User: Here is a 63-residue minibinder and its target, peptide chain release factor N(5)-glutamine methyltransferase from an Omnitrophica bacterium.

Starting design: MRRFREDRDKGGARRALRELYEALMELIIEMMAKADDPEAQEEYLEIYEKVFKVIKEALEELD

Target: MEYSETVPVQYQEGTAAFMDMNVLVDPRVLIPRPETELLVSVAAGLCRGKSWKSPVILDVGTGTGVIPLGLTKLIEDCRVIGADICEEALNVARENLRRFNREDRVELVVSDMFAAFVPEYENFFDCVVSNPPYVSEKDYEGLDAWVKAEPRIALCAGREGMDHLNVLAGQSGRFLAPGGFIAVEAGYDQAQKVKDAFRVSGFTDITAFRDFNGYERVITGWKRG

Backbone model:
Amino acid sequence: MEYSETVPVQYQEGTAAFMDMNVLVDPRVLIPRPETELLVSVAAGLCRGKSWKSPVILDVGTGTGVIPLGLTKLIEDCRVIGADICEEALNVARENLRRFNREDRVELVVSDMFAAFVPEYENFFDCVVSNPPYVSEKDYEGLDAWVKAEPRIALCAGREGMDHLNVLAGQSGRFLAPGGFIAVEAGYDQAQKVKDAFRVSGFTDITAFRDFNGYERVITGWKRG
Amino acid sequence: MRRFREDRDKGGARRALRELYEALMELIIEMMAKADDPEAQEEYLEIYEKVFKVIKEALEELD
């Protein structure tokens, strides 16, 4: 067996575990994180709590497609659009959708954030979900080599690490149906900044959910009905 | 080193705590989502915070 300390084992094996699924990964995509399972669970739970029969969900920055896979596992009749700026990442996501027979409930779209959805998807989605890049430029420099083996575009979010989170906060409301919600994963120290951005953007009932290590990891906000 | 052996011995306990966290989290999220009353939702958030306090203290003892 070939061994390398600078290459993640998941890339060497070609798979990563997520919610009892072994999904395909390679260096075109971020390797799914355990914290992202919380994001999926929160989003699915909120959808079920609203008794939405067939929620329509947008996953911004879908990467491997694990969020659409997880949501369709937890919500029987949901439909998900997985968007990513990187077409090569969407090729990985497409293989994963085929692997788990989810092609009929998940559509993949090349988009820089919300760019592909203007203007036809305004007030359209019941839920916007995202695990966006949130690593600052300074923190990226200090990452271990095997983390840097993952795509920089999937990790870095500008000087303060808030570029993508700020876009999500500022623009998601346009694409949410009235009464819909946003759910985002954020870095361990970013929850208050995200809550503030959600408040400034007019979201209500802003809530944070803690990961296993006790950090506020998933932040949600509701669009007024 | 002694710490590597201790860390290995604690792997099963850490995994058990993660499984407990996931089960309780799923339950609390589902209960919050089904509560149509803001006062009940606040009570479930308080339970959520108490669960994390217990788990965090247990994790600190493993470290």

How does the design sit?

Model: Its two helices have no reliable placement on the target. Every structure and outcome here is computed, not measured. Mutations always refer to the binder, and each mutant is compared with the reference, the best design so far.

User: Does p.Tyr48Ile with p.Leu59Phe at least match the starting design?

Model: Yes, it is predicted to roughly match it. Neither design docks convincingly, so these helix 2 changes reveal little, and the reference stays.

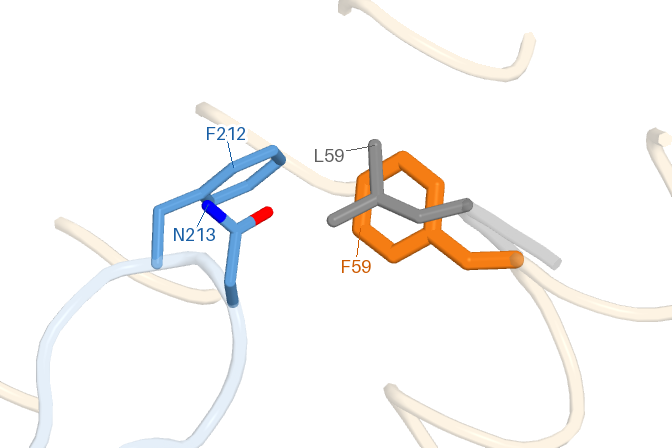
p.Leu59Phe near target Phe212 and Asn213, with the old side chain gray, the new one orange and target residues blue. Dashes in these pictures mark polar contacts in a single prediction; only those that persist from model to model count as bonds in the text.

User: Do p.Leu17Val, p.Ala33Lys and p.Glu49Asn make the binder less effective?

Model: Yes, less effective in the prediction. With the placement still uncertain, no contact explains the drop.

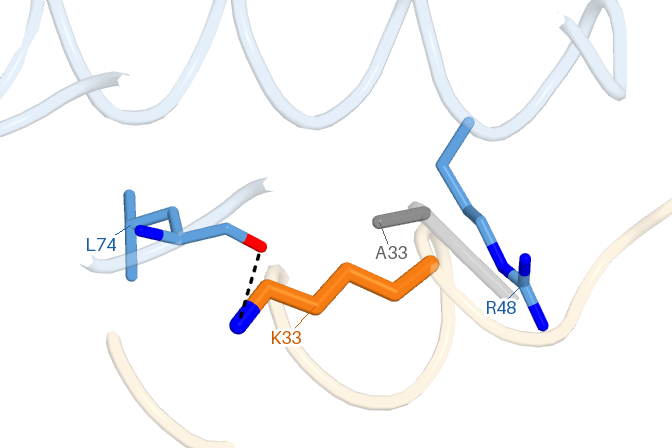
p.Ala33Lys near target Arg48 and Leu74, with the old binder superimposed on the new pose.

User: Are p.Glu22Arg and p.Phe52Gln beneficial?

Model: Yes, predicted binding improves greatly, and this becomes the reference. A defined pose appears. On helix 1, Arg22 lies against target Met19 and forms a salt bridge with Asp20, which glutamate would probably repel. On helix 2, Gln52 touches target Phe212 and hydrogen-bonds to the Arg210 backbone, as a phenylalanine side chain cannot. Either or both could be responsible.

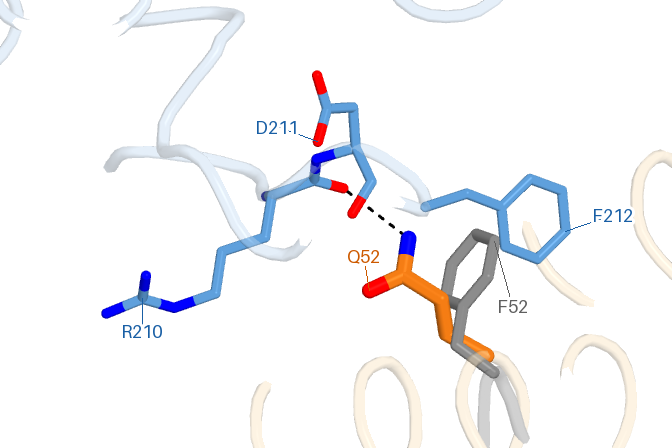
p.Phe52Gln near target Arg210, Asp211 and Phe212, with the old binder superimposed on the new pose.

User: Do p.Met25Leu and p.Ile29Thr raise, lower or preserve binding?

Model: They lower predicted binding sharply, and the defined pose is lost. Met25 rests on target Leu38, while Ile29 covers target Val42, Gly45, Leu46 and Phe209. Polar threonine plausibly suits that hydrophobic patch poorly, though Leu25 may share the blame.

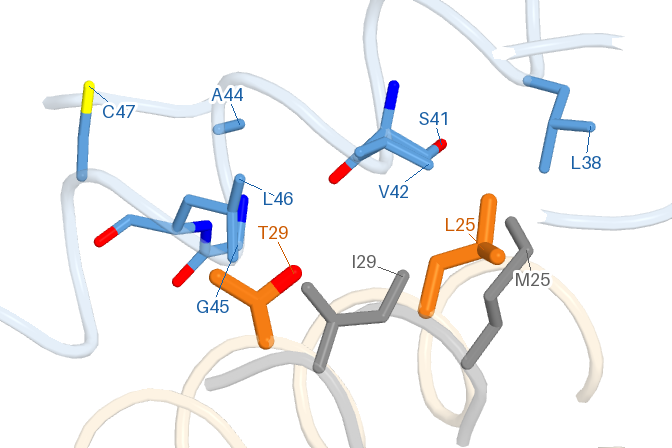
p.Ile29Thr and p.Met25Leu near target Leu38, Val42 and Leu46, with the mutant superimposed on the earlier pose.

User: Do p.Glu26Pro and p.Glu30Asn leave affinity intact?

Model: No, predicted affinity drops. Pro26 still touches target Ser41 but loses glutamate's hydrogen bond to it and the contact with Leu74. Asn30 trades a salt bridge with target Arg48 for a hydrogen bond to the Gly49 backbone. Proline may also strain helix 1.

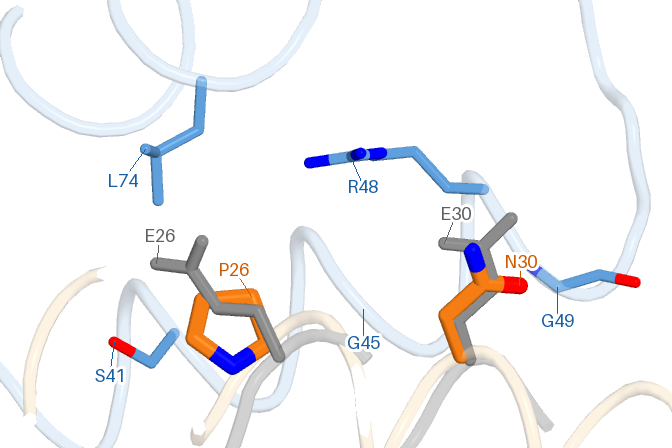
p.Glu30Asn and p.Glu26Pro near target Ser41, Arg48, Gly49 and Leu74.

User: Do p.Arg22Leu and p.Met25Tyr make a better or worse binder?

Model: A much worse one, by prediction. Leu22 touches target Glu37, giving up arginine's contacts with Met19 and Asp20. Tyr25 reaches target Phe212 as well as Leu38, and neighboring contacts rearrange. Lost charge pairing and added bulk are both plausible causes.

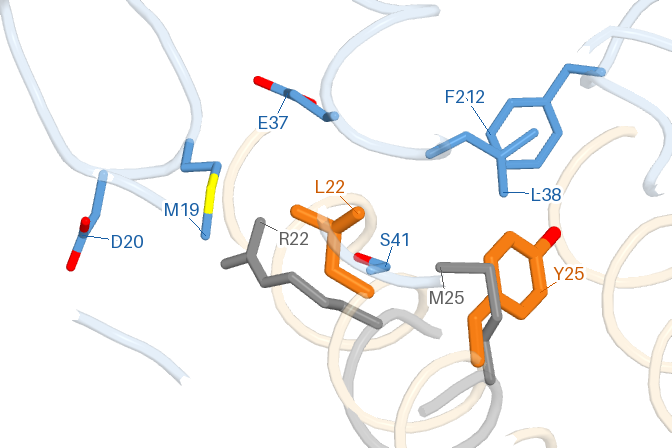
p.Arg22Leu and p.Met25Tyr near target Asp20, Glu37, Leu38 and Phe212.

User: Does the mutant with p.Leu45Ser, p.Tyr48Val and p.Lys56Phe match the reference?

Model: No, it is predicted to fall far short, with no dependable pose. In the reference, Leu45 meets target Thr207 and Phe209, Tyr48 meets Phe209 and hydrogen-bonds to the Arg210 backbone, and Lys56 bonds to the Phe212 backbone. Changing all three probably undoes helix 2's grip on this strand and loop.

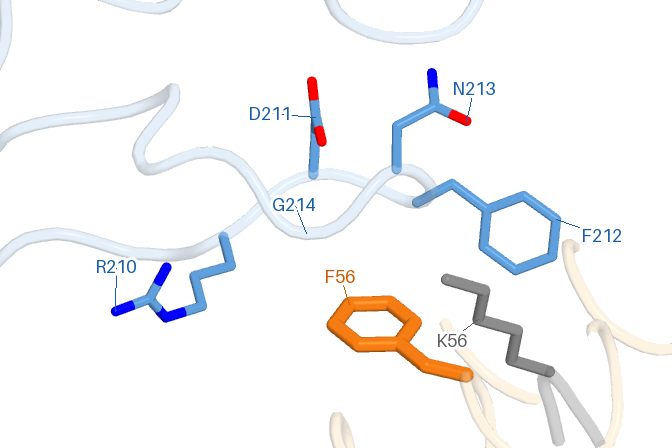
p.Lys56Phe near target Asp211, Phe212 and Asn213.

User: Do p.Met25Val and p.Leu45Met make the binder less effective?

Model: No, it is predicted to be more effective, and becomes the reference. Val25 only grazes target Leu38 and Ser41, Met45 keeps Phe209 but leaves Thr207, and binder Glu26 loses its hydrogen bond. These sparser contacts do not explain the gain.

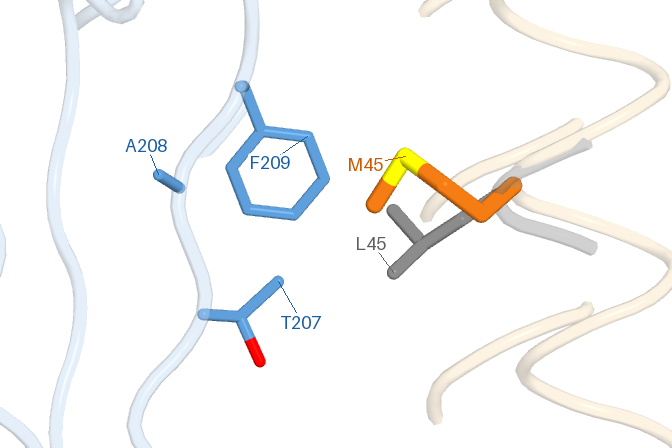
p.Leu45Met near target Thr207, Ala208 and Phe209.

User: Is p.Glu26Val beneficial?

Model: Yes, it is predicted to help, and is carried forward. Valine keeps the contact with target Ser41 and exchanges Leu74 for Arg48. A compact nonpolar side chain may fit this helix face better, even though binder Glu49 loses a salt bridge with target Arg210.

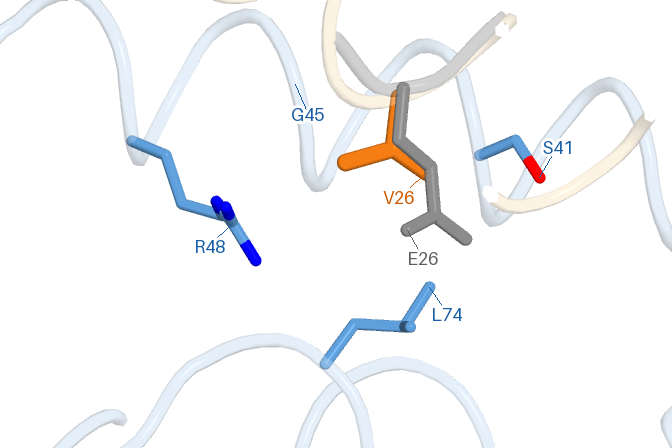
p.Glu26Val near target Ser41, Gly45, Arg48 and Leu74.

User: What do p.Ile29Val and p.Met32Trp do to binding?

Model: They roughly preserve it in the model, so the reference stays. Val29 keeps all of isoleucine's partners, while position 32 shifts from target Phe209 to Leu46 and Thr207. Valine resembles threonine in shape, which suggests that nonpolar character matters at 29.

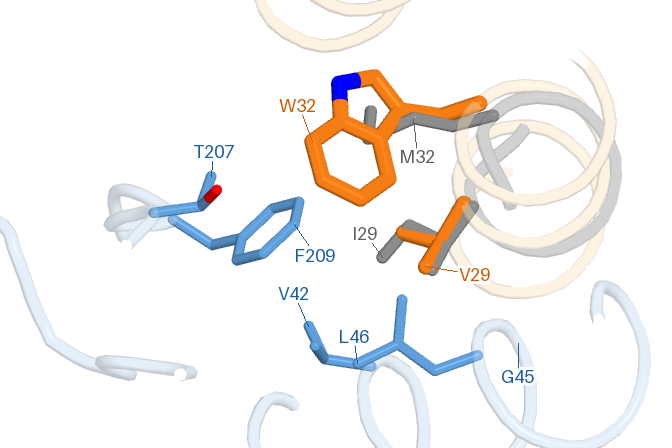
p.Ile29Val and p.Met32Trp near target Val42, Leu46, Thr207 and Phe209.

User: Is affinity intact after p.Val25Phe and p.Ile29Met?

Model: No, computed affinity drops steeply. Phe25 spreads across target Leu38, Ser41, Val42 and Phe209, while Met29 loses Leu46. As with tyrosine, a ring at 25 adds contacts but may crowd the interface; neither ring is tested alone.

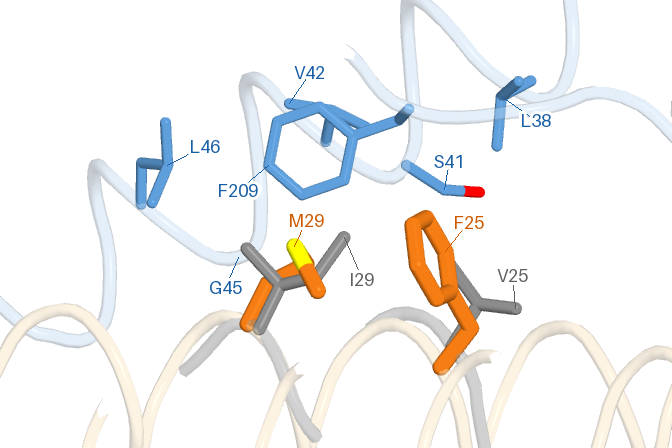
p.Ile29Met and p.Val25Phe near target Leu38, Val42, Leu46 and Phe209.

User: Is the binder better or worse with p.Arg22Lys and p.Gln52Glu?

Model: Far worse, the prediction says. Arg22 by now bridges both target Asp20 and Glu37, whereas lysine keeps only Glu37 and also leaves Met19. Glu52 still touches target Phe212 but loses the Arg210 backbone bond. Arginine's broad charged tip and glutamine's hydrogen-donating amide may both matter.

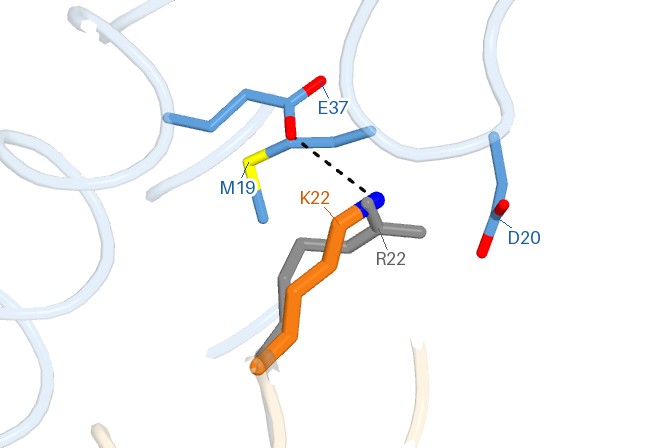
p.Arg22Lys near target Met19, Asp20 and Glu37.

User: Is the p.Tyr21Asn mutant at least as good as the reference?

Model: Yes, it is predicted to be about level, and the reference stays. Asparagine still touches target Phe212, so the ring seems dispensable. Binder Arg22 loses its Asp20 bridge and Gln52 its Arg210 backbone bond, suggesting that neither link is essential.

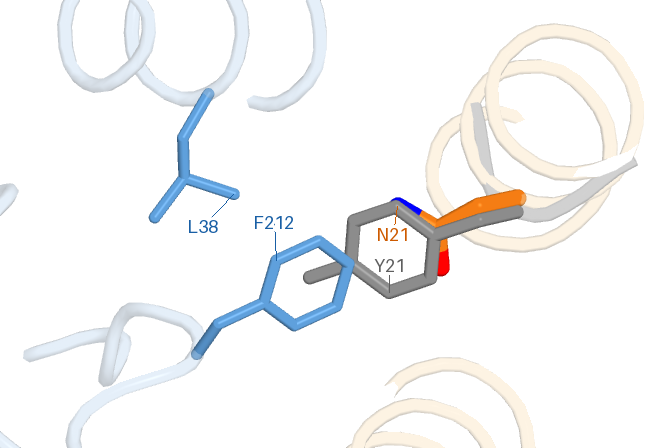
p.Tyr21Asn near target Leu38 and Phe212.

User: Do p.Ala33Ile, p.Glu49Asn and p.Lys53Asp weaken binding?

Model: No, they strengthen predicted binding, and all three are kept. Ile33 extends alanine's contacts with target Leu46 and Gly49 to Lys50. Asn49 hydrogen-bonds to target Arg210, which glutamate only brushed. Asp53 forms a salt bridge with that arginine, where lysine had no lasting contact. The credit cannot be divided, and Asn49 also appears in the earlier unplaced mutant that fares worse, so context may matter.

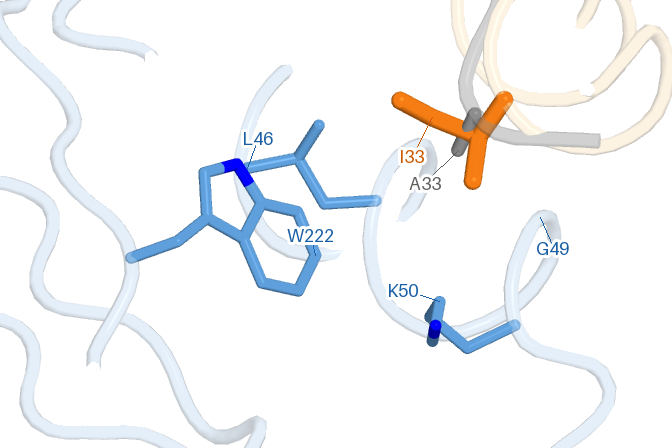
p.Ala33Ile near target Leu46, Gly49, Lys50 and Trp222.

User: Are p.Ile29Val and p.Met32Trp beneficial on this reference?

Model: No, their predicted effect is again negligible, and they are not kept. Val29 retains the same partners. Trp32 reaches target Leu46, Thr207 and Phe209, where methionine only skims Phe209, while binder Ile33 exchanges target Lys50 for Trp222. More contact does not guarantee improvement.

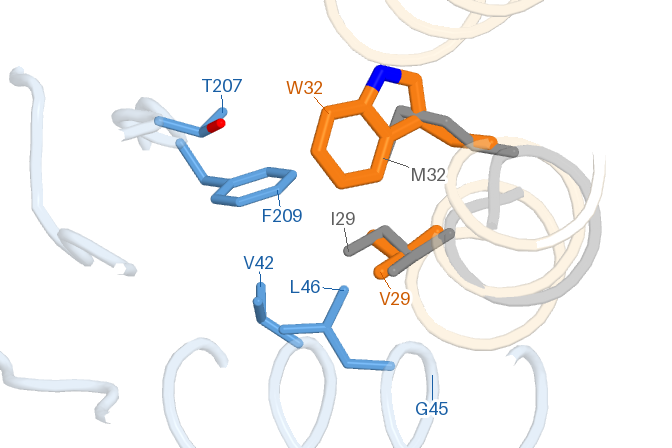
p.Ile29Val and p.Met32Trp near target Val42, Leu46, Thr207 and Phe209.

User: Do p.Val26Met and p.Gln52Met raise, lower or preserve binding?

Model: They lower predicted binding. Met26 leaves target Ser41, keeps Arg48 and reaches Ala44 and Leu74. Gln52 now lies along target Arg210, Asp211 and Phe212, bonding to the Phe212 backbone; methionine keeps only nonpolar contact with Phe212. Either loss could account for the decline.

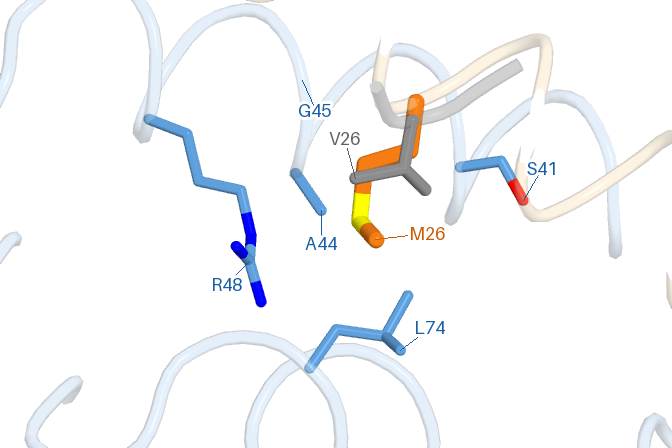
p.Val26Met near target Ser41, Ala44, Arg48 and Leu74.

User: Do p.Leu17Val and p.Ile55Thr leave affinity intact?

Model: Yes, predicted affinity is about the same, so the reference stays. Neither residue at 17 makes lasting target contact. Thr55 settles against target Phe212, which isoleucine only grazes, while binder Gln52 loses its packing with Arg210. Both positions seem peripheral.

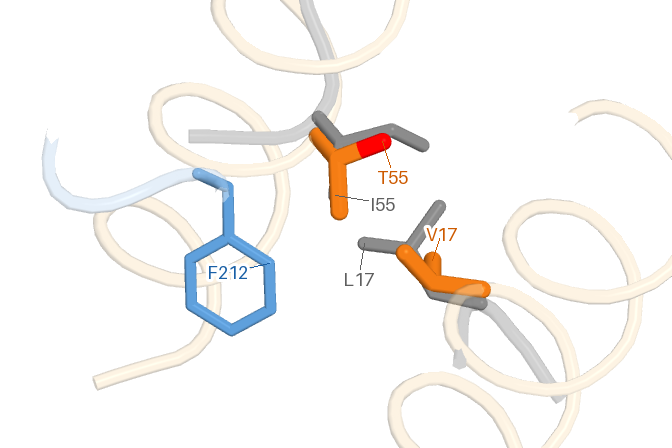
p.Ile55Thr and p.Leu17Val, shown with target Phe212.

User: Which design is best overall?

Model: The one carrying p.Glu22Arg, p.Met25Val, p.Glu26Val, p.Ala33Ile, p.Leu45Met, p.Glu49Asn, p.Phe52Gln and p.Lys53Asp. It is predicted to bind far better than the start, with a confidently modelled interface.

Final design: MRRFREDRDKGGARRALRELYRALVVLIIEMMIKADDPEAQEEYMEIYNKVQDVIKEALEELD

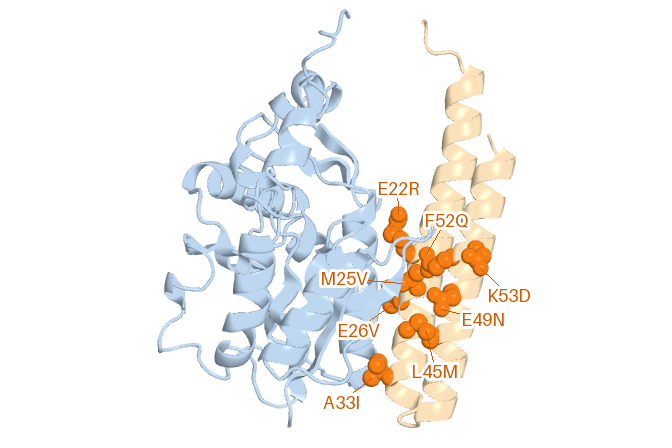
The final complex, with the target pale blue, the binder pale orange and side chains that differ from the start as orange spheres.

User: What does this target want from a binder?

Model: On helix 1, the predictions favor arginine at 22, facing the target's acidic Asp20 and Glu37, then compact nonpolar residues: valine at 25 and 26 against target Leu38, Ser41 and Arg48, isoleucine or valine at 29 on the patch around Val42, Leu46 and Phe209, and isoleucine at 33. Binder Glu30 pairs with target Arg48.

On helix 2, they favor Met45 and Tyr48 against target Phe209, Asn49 and Asp53 as polar partners for Arg210, Gln52 for backbone hydrogen bonding, and Lys56 against Phe212.

They disfavor mutants with rings at 25, proline or methionine at 26, threonine or methionine at 29, or replacements for Arg22 or Gln52, as well as the one replacing 45, 48 and 56 together. These warnings all come from combined mutations, so the blame on any single residue is an inference.